A lone tyrosine stood out among the aliphatic, polar and charged side chains of the site, which spanned strands, helices and loops of a Mop domain-containing protein.

Target sequence: MHVSARNVLKGRVKKINEGSVNTEVIIDVGGAEIVSVITKSSAEELKIEEGGEVYAVIKASNVMLGVDH

Starting antibody Fv: VH: QVHLVQSGSELKKPGASVKVSCKASGYDIELHVMKWVRQAPGQGLEWMGWIVAVIGKTAYAQGFTGRFVFSLDTSVDTAFLEISSLKTEDTGIYYCATNPGEDDVMIISLLAPMTVWGRGTLVTVSS VL: QSVLTQPPSASGTPGQSVNISCSGSSSNFGKLDIYWYQQLPGTAPKLLIYRNDKRRSGVPDRFSGSKSDTSASLAISGLRSEDEADYYCATTERENSRTLFGGGTKLTVL

In silico complex, binder last:
Amino acid sequence: MHVSARNVLKGRVKKINEGSVNTEVIIDVGGAEIVSVITKSSAEELKIEEGGEVYAVIKASNVMLGVDH
Amino acid sequence: QVHLVQSGSELKKPGASVKVSCKASGYDIELHVMKWVRQAPGQGLEWMGWIVAVIGKTAYAQGFTGRFVFSLDTSVDTAFLEISSLKTEDTGIYYCATNPGEDDVMIISLLAPMTVWGRGTLVTVSS
Amino acid sequence: QSVLTQPPSASGTPGQSVNISCSGSSSNFGKLDIYWYQQLPGTAPKLLIYRNDKRRSGVPDRFSGSKSDTSASLAISGLRSEDEADYYCATTERENSRTLFGGGTKLTVL
């Protein structure tokens, strides 16, 4: 299955919560926050910093839908 | 495992065009930054620019804003560098490079260093 | 205009240590993160050091990076013949996402 559209959210790193192994990155995407957990080494290698401009990318298969009745 | 496989050497005359390909495997080329680097014979590395398909952005370094065009065909995970109106000073090795990052929720950072490189494509321009 | 300056060459004998310097033309050099690439003859560059002093997985610990407000350095201890290569410092500027390479240093192991 080809998925040509991705969930891509331009944002700014609001906060970085460093753990010993993982880093939690809170991204402000304009009216919402996206929370990403990546390894500490990846956050450092990708140069993820507070105040930095980033794009959060979410696989379509990871988006869950809720509906009201 | 991410790999970048570049097309073979090219021998061209001045004024011709060339299209270098860079095929990605183990990596969704649409979701990542692809950077291009030139190395003239006996010279250092020269950053040419980048392309990111999913955000619809391309940037070219100074001196590469004219005859050089980056493009992508995401259906076959292949990046292209096209050079038109070739000059002898375009002779060199052209590399594609990227930083694939981790999966699940991905963060694109334009500041990331290049961690995976193609082997380079030699383009020779001579009359 | 931002420029990264490296000596064009460096040399050492097996077992010795060598330092390769990288300096910038901008007063903002201290705020840059410096990367180091190794290019063995006939091959593509390989990332050794990122964020000034962090060694990439699989890189021997005899390679180390350091940085001050005015310069950066790649140190290679226990020099081996296979370390003979070109070494490039690099950075990506935050404001414009422009990558800069130093001119490269050719290391000869005598």

All structures, and all gains, losses and ties, were computational estimates rather than measurements. Residues were numbered sequentially along each chain. Each variant was built on and compared with the template, the best design up to that point.

## Variant 1

Heavy-chain Asp104Asn and Ile107Leu (CDR-H3), with light-chain Arg56His (CDR-L2), ranked about level with the start. Neither design could be placed reliably on the target, so no contacts explained the tie. The start remained the template.

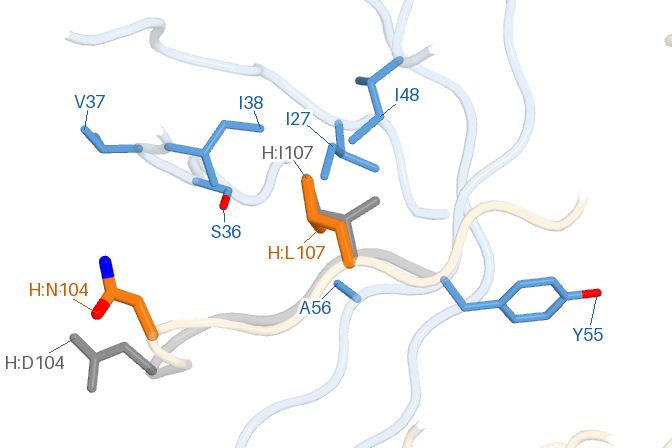
Heavy-chain Ile107Leu and Asp104Asn with target Ile27, Ser36, Ile38 and Tyr55, showing old side chains in gray, new ones in orange and target residues in blue. Dashes in these pictures mark polar contacts in a single prediction; some don't hold up in repeat predictions, and the text doesn't count them.

## Variant 2

Light-chain Tyr50Phe, in the framework, was predicted to improve binding and became the template. A credible pose emerged, with the ring lying against the target's helical Glu44 and Glu45. Without a reliable earlier pose, the benefit of removing the hydroxyl was unexplained.

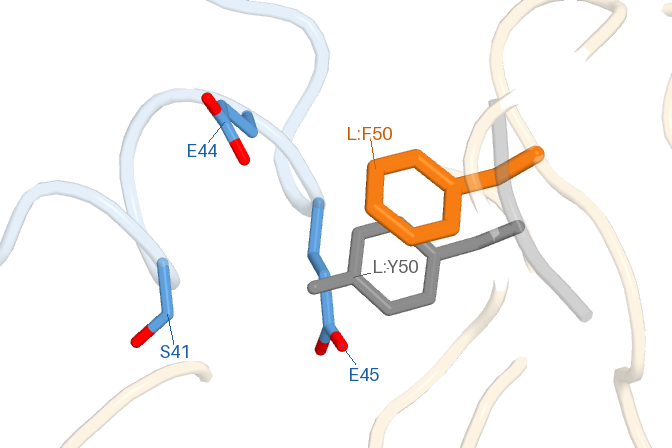
Light-chain Tyr50Phe with target Ser41, Glu44 and Glu45.

## Variant 3

Heavy-chain Leu111Phe (CDR-H3) ranked far worse. The leucine had rested against target Lys47, and with phenylalanine the pose became uncertain. A larger, rigid ring probably fitted poorly beside that loop.

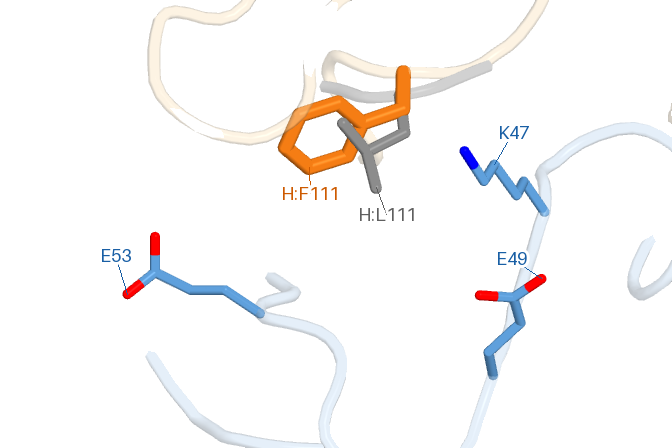
Heavy-chain Leu111Phe with target Lys47, Glu49 and Glu53.

## Variant 4

Heavy-chain Lys57Trp (CDR-H2) and Asn99Ile (CDR-H3) were predicted to impair binding. Lys57 had only grazed target Tyr55, while Asn99 had hydrogen-bonded to the backbone of target Glu45 and leaned on Leu46. No dependable pose remained, and either mutation could have been responsible.

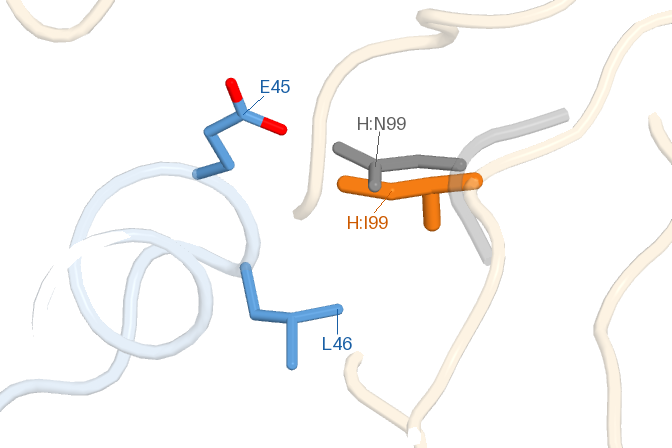
Heavy-chain Asn99Ile with target Glu45 and Leu46.

## Variant 5

Heavy-chain Glu102Asn and Pro113Ala (CDR-H3), with light-chain Tyr35Ser (CDR-L1), ranked worse. Glu102 had packed against target Thr39 and hydrogen-bonded to Ser41 and, through its backbone, Ser42. Pro113 and Tyr35 had merely brushed target Glu45 and Lys47, respectively. That made the glutamate the likeliest loss, although the variant had no reliable pose to confirm it.

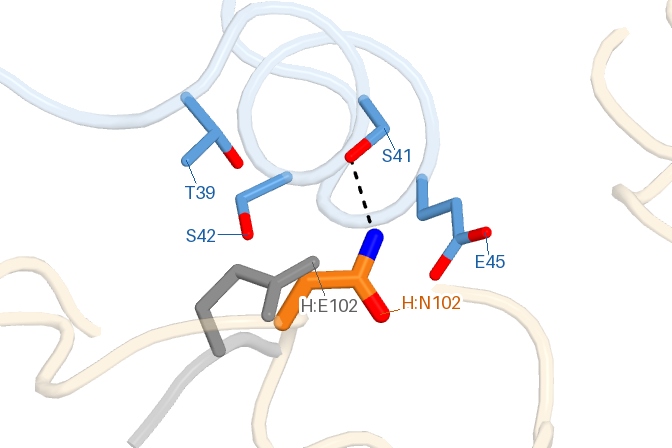
Heavy-chain Glu102Asn with target Thr39, Ser41, Ser42 and Glu45.

## Variant 6

Heavy-chain Glu102Ser with light-chain Tyr35Lys was predicted to be damaging. The pose was again unresolved. Serine may have been too short to replace the glutamate's contacts, and the new lysine may have been repelled by target Lys47.

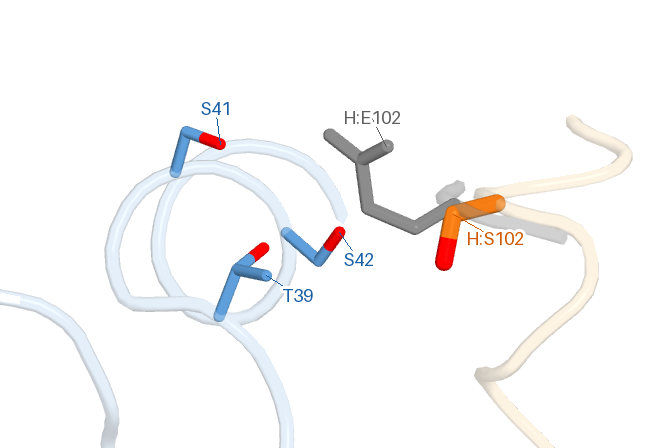
Heavy-chain Glu102Ser with target Thr39, Ser41 and Ser42.

## Variant 7

Heavy-chain Glu102Leu and Ile107Thr, with light-chain Asp33Glu (CDR-L1), were predicted to destabilize the complex severely. Ile107 had nestled among target Val25, Ile27, Ser36, Ile38, Ile48 and Val54, a largely hydrophobic pocket that a smaller, polar threonine would probably fill poorly. Asp33 had formed a salt bridge with target Lys47, and leucine could not supply Glu102's side-chain hydrogen bond. With no trustworthy pose, these effects were inseparable.

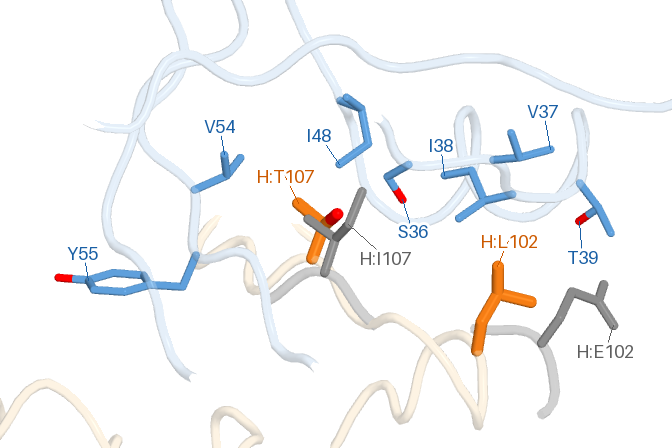
Heavy-chain Ile107Thr and Glu102Leu with target Ile38, Thr39, Ile48 and Val54.

## Variant 8

Heavy-chain Leu31Asp (CDR-H1), Asp103Gly and Ser109Asn (both CDR-H3) were predicted to be advantageous, and all were carried forward. Leu31 had scarcely reached target Ala5 and Val57, whereas Asp31 formed a salt bridge with Arg6. Asn109 kept the serine's hydrogen bond to the backbone of target Leu46, added one to that of Lys47 and packed against Val54. Gly103 skimmed target Val37, replacing an aspartate with no steady partner.

The pose also shifted. Heavy-chain Asp28 paired with target Arg6 and Lys59, while heavy-chain Glu102 rearranged its hydrogen bonds. Charge matching and backbone recognition both plausibly contributed.

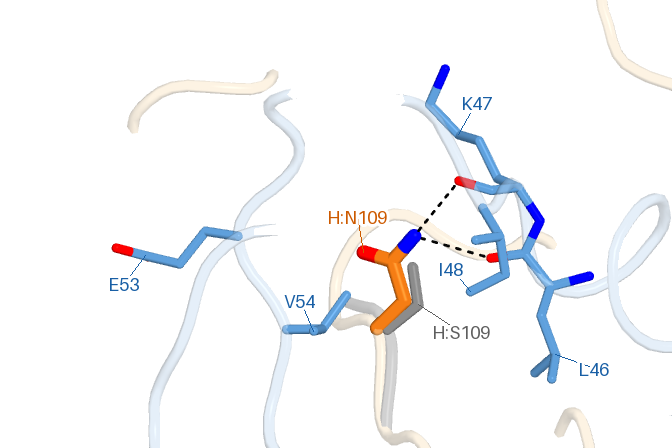
Heavy-chain Ser109Asn with target Leu46, Lys47 and Val54.

## Variant 9

Heavy-chain Val54Met (CDR-H2) with Asn99Trp ranked far below the template. The valine had fitted against target Arg6, Val8 and Val57, and the asparagine against Glu45 and Leu46. Both replacements were larger, so crowding may explain why no convincing pose survived.

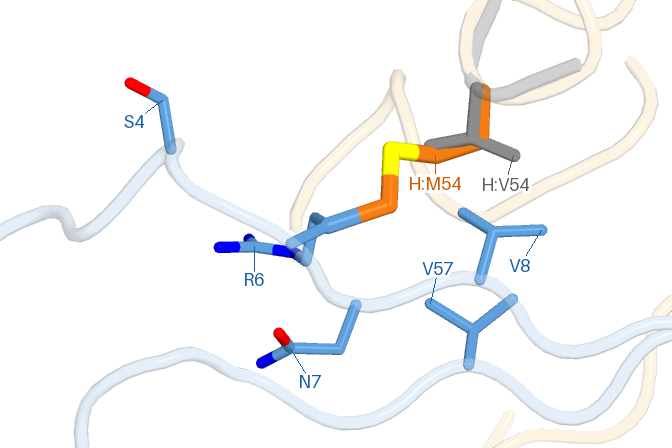
Heavy-chain Val54Met with target Arg6, Val8 and Val57.

## Variant 10

Heavy-chain Glu102Asp and Asn109Ser were predicted to impair binding. Aspartate still hydrogen-bonded around target Thr39, Ser41 and Ser42, but lacked the glutamate's packing against Ile38 and Ser42. Serine gave up the target's Lys47 backbone and Val54. Heavy-chain Val105 also lost its hold on target Ser36 and Ile58. Despite new packing elsewhere in CDR-H3, the shorter pair appeared to fit less well.

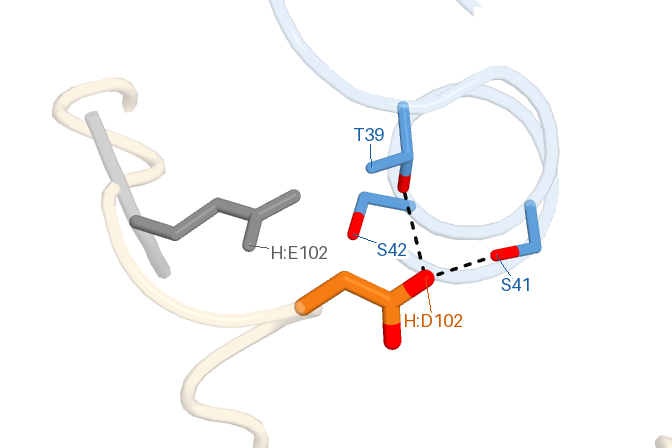
Heavy-chain Glu102Asp with target Thr39, Ser41 and Ser42, the old binder laid onto the new pose.

## Variant 11

Heavy-chain Asn99Val with light-chain Phe50Tyr ranked far better and became the template. Valine gave up the hydrogen bond to target Glu45's backbone but still packed against Leu46, a suitable partner for a small hydrophobic group. The restored tyrosine kept the ring's packing and hydrogen-bonded to target Glu44. Heavy-chain Met106 also settled against target Val57. Since phenylalanine had been preferred earlier, either valine drove the gain or the hydroxyl's value depended on its surroundings.

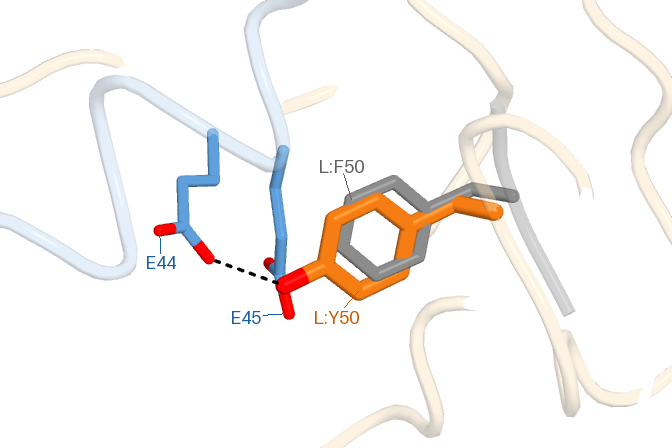
Light-chain Phe50Tyr with target Glu44 and Glu45.

## Variant 12

Heavy-chain Glu30Tyr (CDR-H1) and Ile107Tyr were predicted to be strongly damaging. Glu30 had only light contact with target His2, Ser4 and Arg6, whereas Ile107 had occupied the hydrophobic pocket. The pose became unreliable, perhaps because the pocket could not hold a tyrosine.

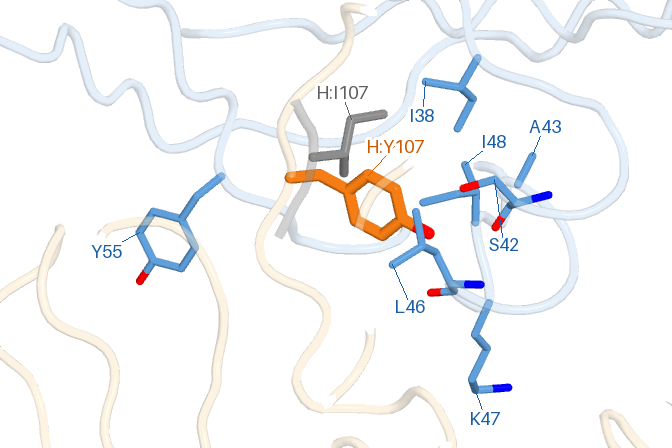
Heavy-chain Ile107Tyr with target Ile38, Leu46, Ile48 and Tyr55, the variant laid onto the earlier pose.

## Variant 13

Heavy-chain Pro113Arg alone ranked far worse. Where proline had just touched target Glu45, arginine formed a salt bridge. However, the pose shifted, and although other packing appeared, heavy-chain Val99 left target Leu46 and heavy-chain Glu102 stopped packing against Ile38 and Ser42. The proline may have held CDR-H3 in a shape worth more than the ion pair.

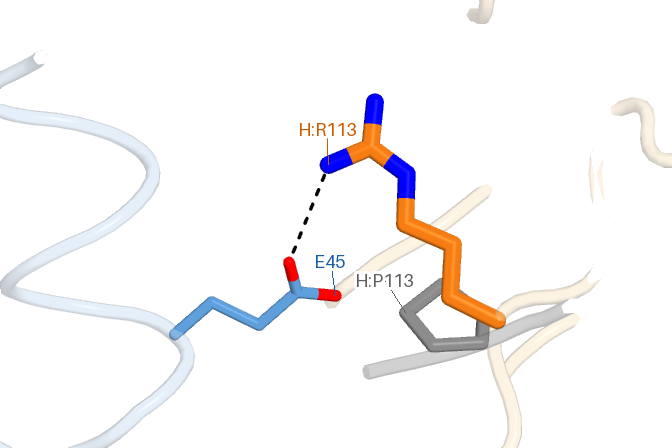
Heavy-chain Pro113Arg with target Glu45, the old binder laid onto the new pose.

## Variant 14

Heavy-chain Asp31Arg was predicted to destabilize the complex. The salt bridge to target Arg6 disappeared, as did the one from heavy-chain Asp28. The arginine packed against target Val57 and Lys59, bringing like charges together. This basic patch appeared to prefer an acidic partner.

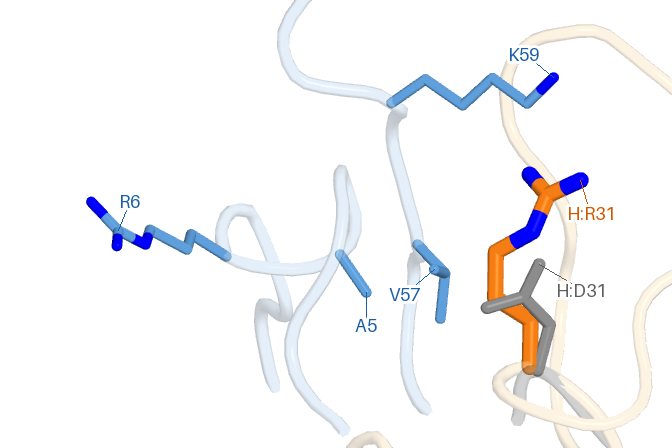
Heavy-chain Asp31Arg with target Arg6, Val57 and Lys59.

## Variant 15

Heavy-chain Glu30Gln with Ile107Tyr was predicted to impair binding severely. Even with a milder change at the peripheral Glu30, no reliable pose was found. This strengthened the case against tyrosine in the pocket, though both variants carrying it had also removed Glu30's charge.

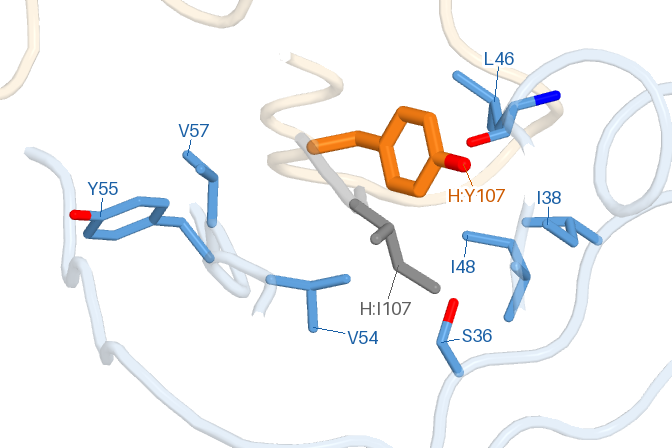
Heavy-chain Ile107Tyr with target Ser36, Ile38, Ile48 and Val54, the variant laid onto the earlier pose.

## Variant 16

Heavy-chain Asp104Asn and light-chain Tyr50Val were predicted to be tolerated, leaving the template unchanged. Asparagine, like aspartate, only skirted target Val57, Ile58 and Asn62. Valine lost the tyrosine's packing and hydrogen bond, barely reaching target Glu44, while heavy-chain Thr115 moved against Glu45. The ring thus seemed dispensable here, possibly because other contacts compensated.

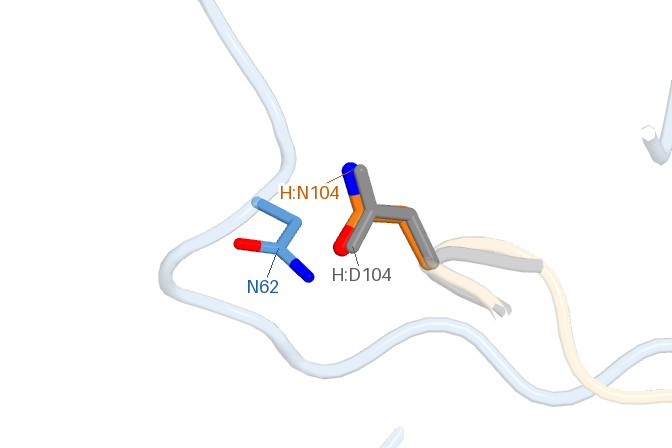
Heavy-chain Asp104Asn with target Asn62.

## Variant 17

Heavy-chain Gly101Asn (CDR-H3) with light-chain Arg94Ser (CDR-L3) ranked better, and both were kept. Asparagine made slight contact with target Leu46, where glycine had made no steady contact. Arg94 had paired with target Glu49 but also sat near Lys47, and serine engaged neither. Relief of that repulsion may have helped, but the contacts did not clearly explain the gain.

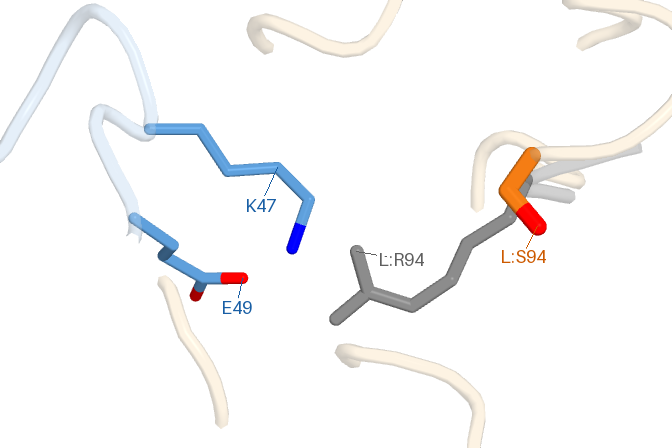
Light-chain Arg94Ser with target Lys47 and Glu49.

## The final design

Variant 17 was the best overall, ranking far above the start with a confidently predicted interface. It carried heavy-chain Leu31Asp, Asn99Val, Gly101Asn, Asp103Gly and Ser109Asn, plus light-chain Arg94Ser.

Final sequence: VH: QVHLVQSGSELKKPGASVKVSCKASGYDIEDHVMKWVRQAPGQGLEWMGWIVAVIGKTAYAQGFTGRFVFSLDTSVDTAFLEISSLKTEDTGIYYCATVPNEGDVMIINLLAPMTVWGRGTLVTVSS VL: QSVLTQPPSASGTPGQSVNISCSGSSSNFGKLDIYWYQQLPGTAPKLLIYRNDKRRSGVPDRFSGSKSDTSASLAISGLRSEDEADYYCATTESENSRTLFGGGTKLTVL

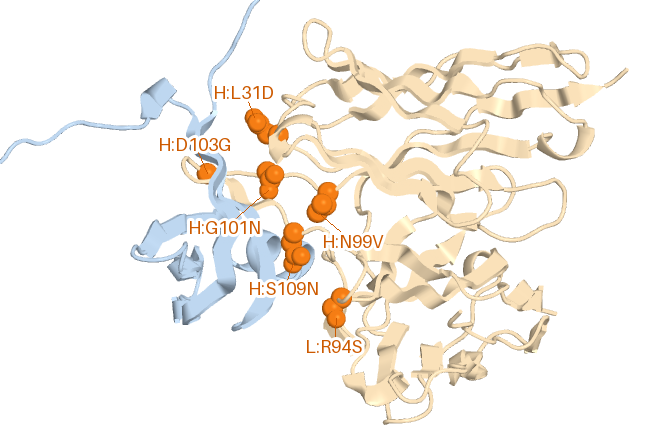
The final complex, with the target pale blue, the binder pale orange and side chains differing from the start as orange spheres.

## What the predictions favored

CDR-H3 carried the modelled interface. Heavy-chain Met106 and Ile108 paired backbone to backbone with target Val57 and Tyr55, flanking Ile107 in the hydrophobic pocket, while Val105 gripped target Ser36. The predictions favored aliphatic side chains at heavy-chain 107 and 111, and valine at heavy-chain 54 and 99. They also favored the reach of heavy-chain Glu102 toward target Thr39, and heavy-chain Asn109 against the backbone of target Leu46 and Lys47. Most of these preferences came from combined mutations and remained tentative.

Around this core, the preferred designs matched charges: heavy-chain Asp28 and Asp31 faced the target's Arg6 and Lys59 patch, light-chain Asp33 met target Lys47, and light-chain Arg56 met target Glu45. Heavy-chain 104 and light-chain 50 appeared more permissive.

The predictions disfavored aromatic bulk at heavy-chain 111 and probably 107, positive charge at heavy-chain 31, and trading heavy-chain Pro113 for an arginine whose salt bridge came at the expense of existing packing.